Side-chain swaps in a minibinder against an HPt domain

Target, an HPt domain-containing protein from leotiomyceta (possibly a single domain of it): MSIPGAEDQIDPATFEQILEMDEDEVEREFSKSIVYDFFGQADQTFKKMDKELEKKEGKYLKELSELGHFLKGSSATLGLTKVKDSCEKIQHYGQLKDDAGTKDITEDKAQENLAKIIKQAKTEFTDVKEILKEFYQDKGDDEEEEEEEAPAAAAAAKA

Starting minibinder, 89 residues: SDDFLKFLKRILKKADADNEELLTIWLGDVAKTMLKRLKKNKKNKKGVKKAIKKFKKFLFKILFNHGFPEEDIEEIVDEVVDEIMKQVQ

The site is mostly helical. The target offers hydrophobic surface at I18, M21, F30, I34 and F70, small residues at G73 and S74, and acids including E23, E29, D37 and E66. The binder meets these with helices 2 and 3 and the loop before helix 2. All structures and binding outcomes here are computer predictions, not measurements. Each design is built on and compared with the current lead, initially the starting sequence.

1. I62→V leaves computed binding about the same. Either side chain at this helix 3 position only grazes target T77, so the missing carbon probably contributes little. The swap is not kept.

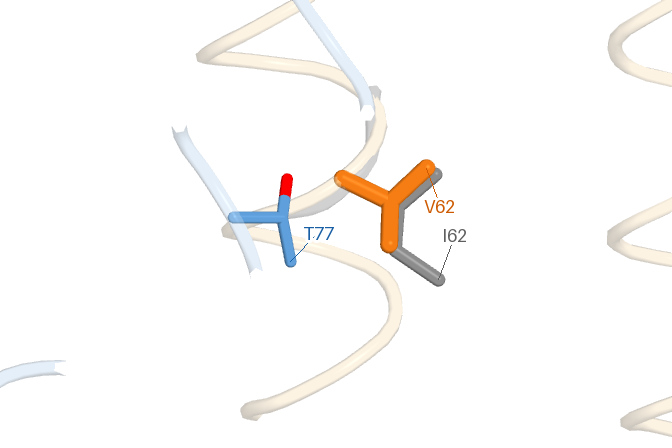
I62→V beside target T77, with the old side chain gray, the new one orange and target residues blue. Only one of the repeated predictions is pictured each time, with dashes for its possible hydrogen bonds; some don't hold up in repeat predictions, and the text doesn't count them.

2. L22→F is predicted to weaken binding. On helix 2, leucine rests against target F70, while phenylalanine also reaches target G73, S74 and T77. The binder shifts and its D18 loses a hydrogen bond to target H69, suggesting that the ring fits only by disturbing its neighbours.

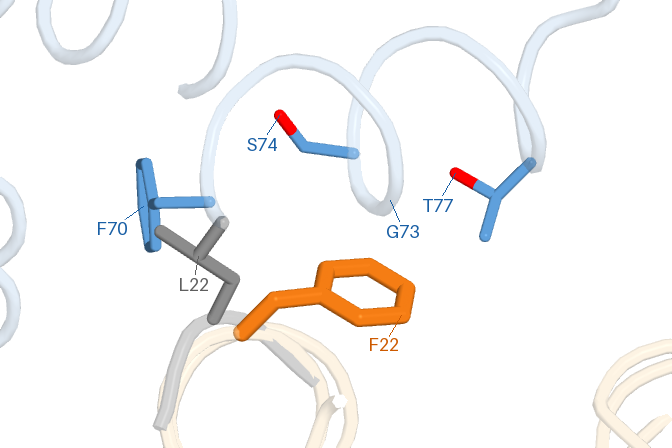
L22→F with target F70, G73, S74 and T77, the old binder overlaid on the new pose.

3. W26→H sends computed binding up. The helix 2 tryptophan spreads over target D37, F38, Q41, F70, S74, T77 and L78. Histidine keeps just Q41 and F70, but it hydrogen-bonds to target Q41, as binder D29 now does too. A compact polar ring may suit this partly polar spot better than a bulky indole. This becomes the current lead.

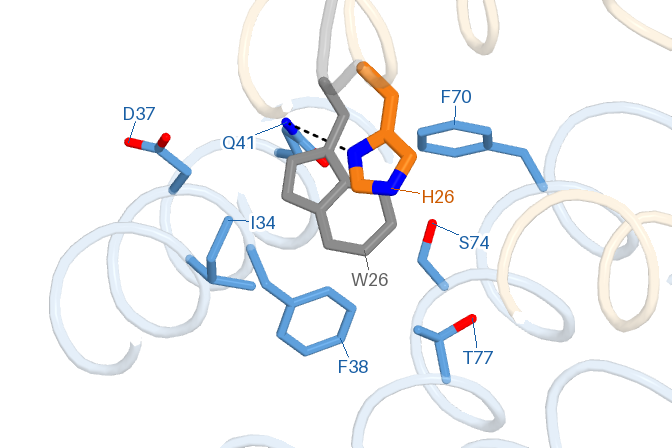
W26→H among target D37, F38, Q41, F70, S74 and T77.

4. With D18→N + K36→E + K54→S, computed binding goes down. Loop residue 18 no longer holds a negative charge near target E66. However, position 36 on helix 2 loses its salt bridge to target E29, and position 54 on helix 3 gives up a hydrogen bond to the target's E20 backbone and most of its contact with M21. Those losses may outweigh the relieved repulsion.

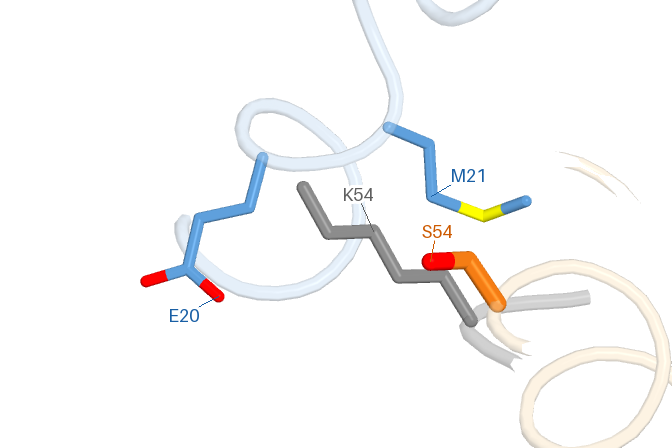
K54→S near target E20 and M21.

5. N41→Y makes little difference to predicted binding. This helix 2 residue trades a hydrogen bond to target E23 for packing against it, apparently an even exchange. The current lead stands.

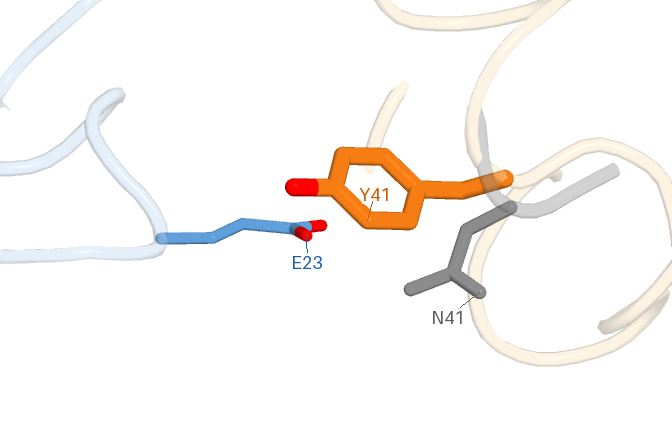
N41→Y beside target E23.

6. L22→I + M34→L + R37→Y lowers computed binding sharply. All are on helix 2. Isoleucine still meets target F70, but leucine at 34 hardly reaches target F30. Tyrosine hydrogen-bonds to target E23, yet lacks arginine's salt bridge there and its bond to the target's M21 backbone. Lost charge pairing and looser packing could both contribute.

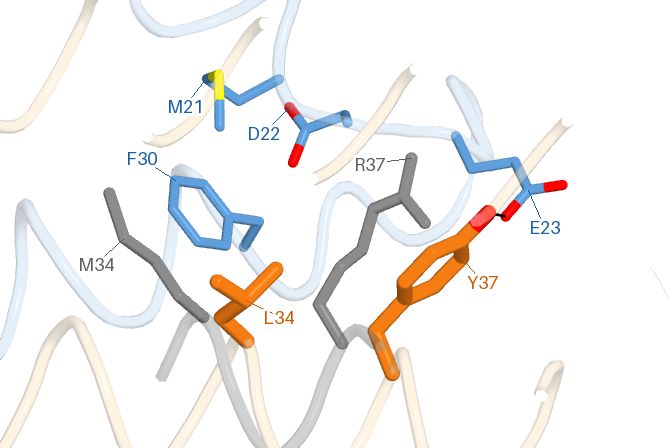
R37→Y and M34→L with target M21, D22, E23 and F30.

7. N19→G + K36→R + H66→L is predicted to weaken binding greatly. Glycine drops loop residue 19's contacts with target E66, and arginine bonds to target S33 instead of pairing with E29. On helix 3, binder H66 lies against target F70, G73 and S74 and hydrogen-bonds to H69 and S74, whereas leucine only brushes G73. Binder H26 also loses target Q41, so there are several possible causes.

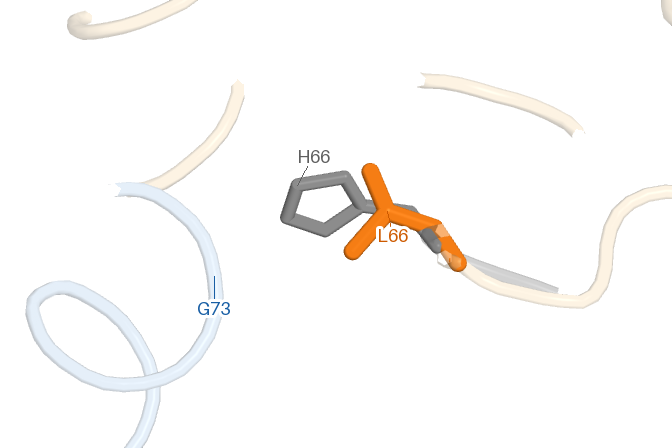
H66→L near target G73, the old binder overlaid on the new pose.

8. H66→N brings computed binding far down. The backbone hydrogen bond to target H69 survives, but the packing against target F70, G73 and S74 disappears, along with the bond to the S74 backbone. This single swap isolates the histidine's importance. Its flat ring probably fits where small target residues leave the helix backbone accessible.

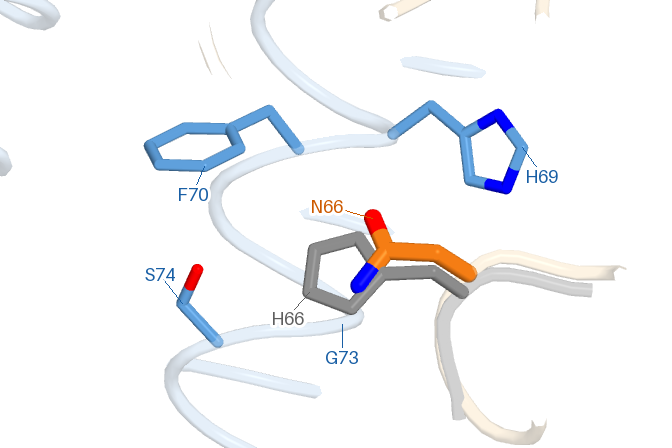
H66→N with target H69, F70, G73 and S74.

9. After D29→N, computed binding holds roughly steady. The amide removes a like-charge pairing between helix 2 and target D37, but the hydrogen bond to target Q41 goes too. The effects may cancel, and the swap is not kept.

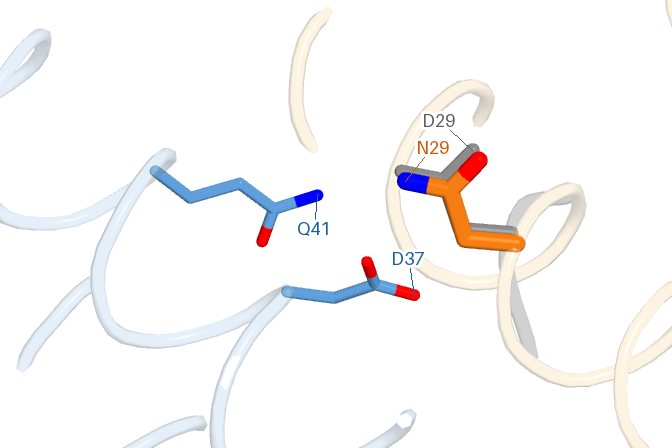
D29→N beside target D37 and Q41.

10. D18→E + V30→I + K36→A leaves predicted binding essentially unchanged. Glutamate gains a hydrogen bond to target H69 but remains near the like charge of target E66. Isoleucine on helix 2 touches target I34 as valine does, and alanine forfeits the salt bridge to target E29. That bridge looks dispensable, at least in this combination. The current lead stays.

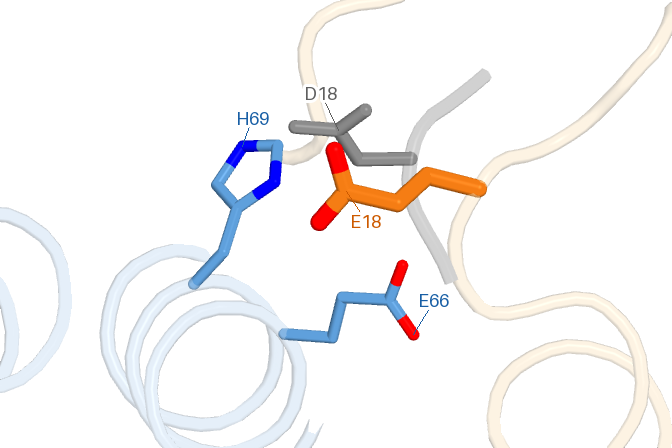
D18→E with target E66 and H69.

11. H26→L + V30→Y + N65→T reduces computed binding. Leucine retains target F70 but cannot hydrogen-bond to Q41, and binder D29 loses its bond there as well. Tyrosine stays on target I34. On helix 3, threonine bonds to the target's G73 backbone, giving up asparagine's contacts with A76 and T77. The lost hydrogen bonds are a plausible cause, though no swap is isolated.

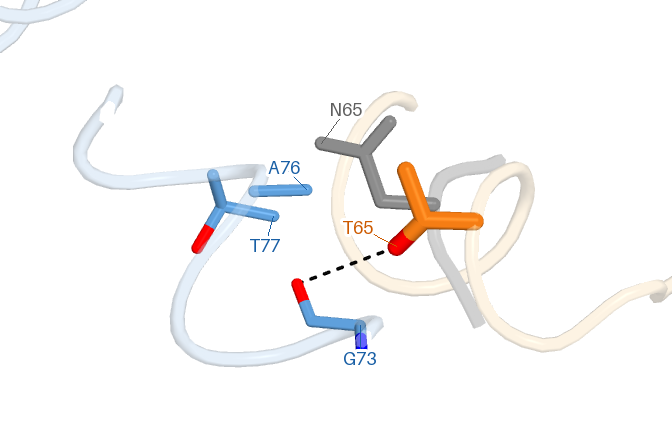
N65→T near target G73, A76 and T77.

12. For L22→I + D29→E + K61→E, predicted binding falls steeply. Each position keeps its target partners: F70 for 22, D37 and Q41 for 29, and Q17 for 61 on helix 3. These contacts alone do not explain the drop. The binder does shift, and its H26 leaves target Q41. Turning lysine into glutamate may also be costly against an acidic target.

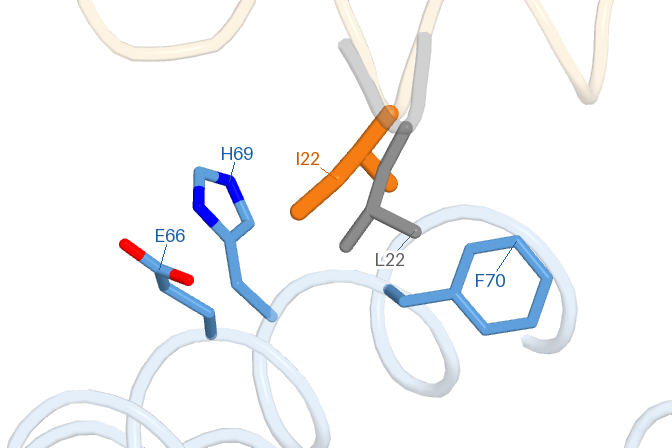
L22→I with target E66, H69 and F70, the old binder overlaid on the new pose.

13. L22→W + K36→Y + H66→S is expected to weaken binding by a large margin. Tryptophan adds contacts with target H69 and G73, but neither tyrosine nor serine holds on to the target. The binder moves, again parting its H26 from target Q41. Losing binder H66 is a likely contributor, given design 8, and bulk at 22 may add to the cost, as in design 2.

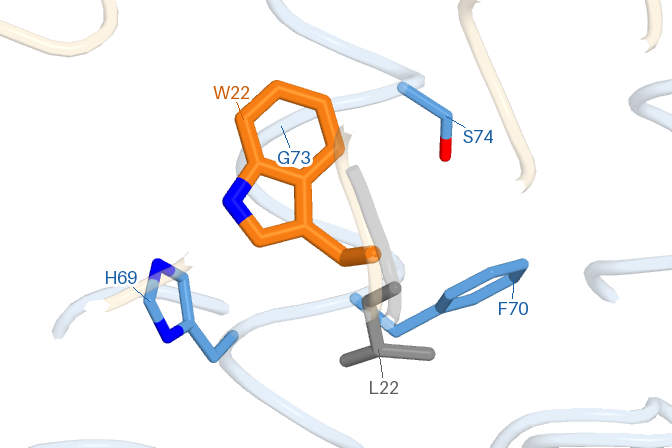
L22→W with target H69, F70, G73 and S74, the old binder overlaid on the new pose.

14. With D18→I + G47→R + K54→M, computed binding goes up. Isoleucine replaces an acid near target E66 with packing against E66 and H69. Arginine on helix 3 only skims target E23, though replacing glycine could steady the helix. Methionine loses the bond to the target's E20 backbone but stays against M21, which serine hardly does in design 4. Their separate shares are unknown, and all three carry forward as the current lead.

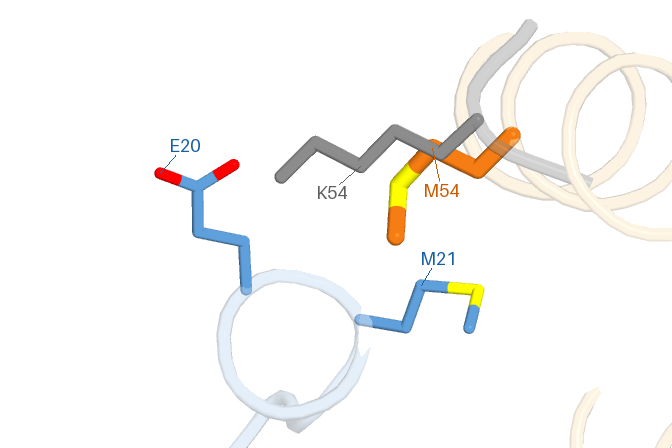
K54→M near target E20 and M21.

15. N19→R is predicted to weaken binding. Arginine keeps this loop position's contact with target E66, adds packing against target H69 and F70, and hydrogen-bonds to H69. These gains do not account for the decline.

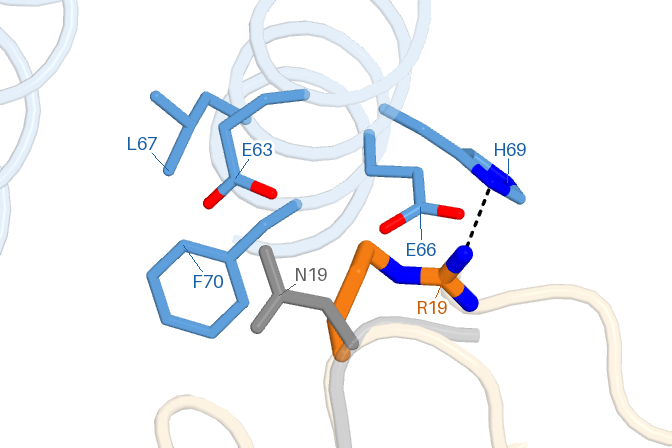
N19→R among target E63, E66, L67, H69 and F70.

16. K36→R + N41→Y + K61→A takes computed binding down. Arginine preserves the salt bridge to target E29, and tyrosine the hydrogen bond to target E23. Alanine, however, loses the bond to target Q17 and most contact with T77, while binder R37 loses its salt bridge to target E23. Either loss could matter.

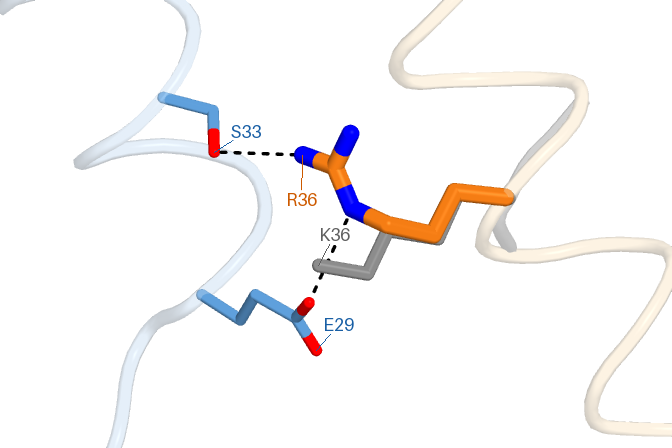
K36→R beside target E29 and S33.

17. T33→A has no clear effect on computed binding. Alanine on helix 2 still touches target F30 while letting go of target S33 and I34, so those two contacts seem to add little. The swap is not kept.

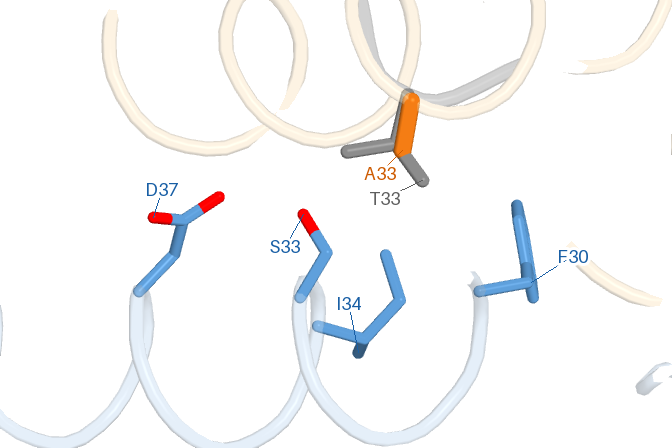
T33→A with target F30, S33, I34 and D37.

The best overall is design 14, which carries D18→I + W26→H + G47→R + K54→M. It is predicted to bind far more strongly than the start, and its interface is modelled with confidence.

Final sequence: SDDFLKFLKRILKKADAINEELLTIHLGDVAKTMLKRLKKNKKNKKRVKKAIKMFKKFLFKILFNHGFPEEDIEEIVDEVVDEIMKQVQ

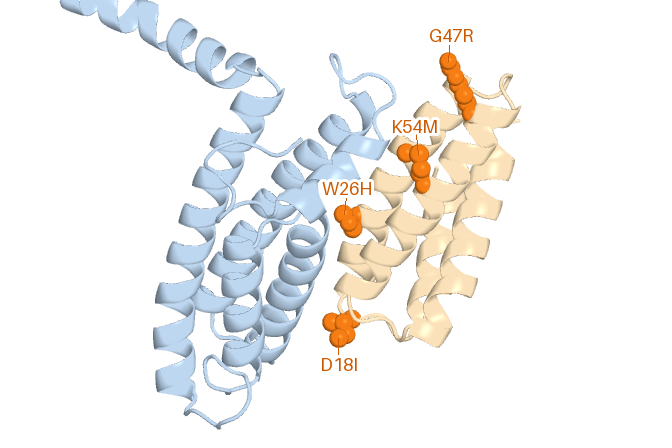
The final complex, with the target pale blue, the binder pale orange and side chains that differ from the start as orange spheres.

The predictions favor histidine at two binder positions: 66, lying against target F70, G73 and S74, and 26, bonding to target Q41. The best design also places nonpolar side chains on the target's hydrophobic surface, with binder L22 on target F70, M34 and F55 on target F30, and M54 and F58 on target M21. Binder F55 and F58 are never swapped, so their role rests on contacts alone.

Combined swaps more tentatively favor isoleucine at 18 beside target E66, arginine at 37 for target E23, and hydrogen bonds from binder K61 and N65 to target Q17 and T77. Binder positions 29, 33, 41 and 62 tolerate the single swaps tried. The predictions argue against replacing H66, putting an aromatic ring at 22 or placing arginine at 19, even where the new side chain touches more of the target.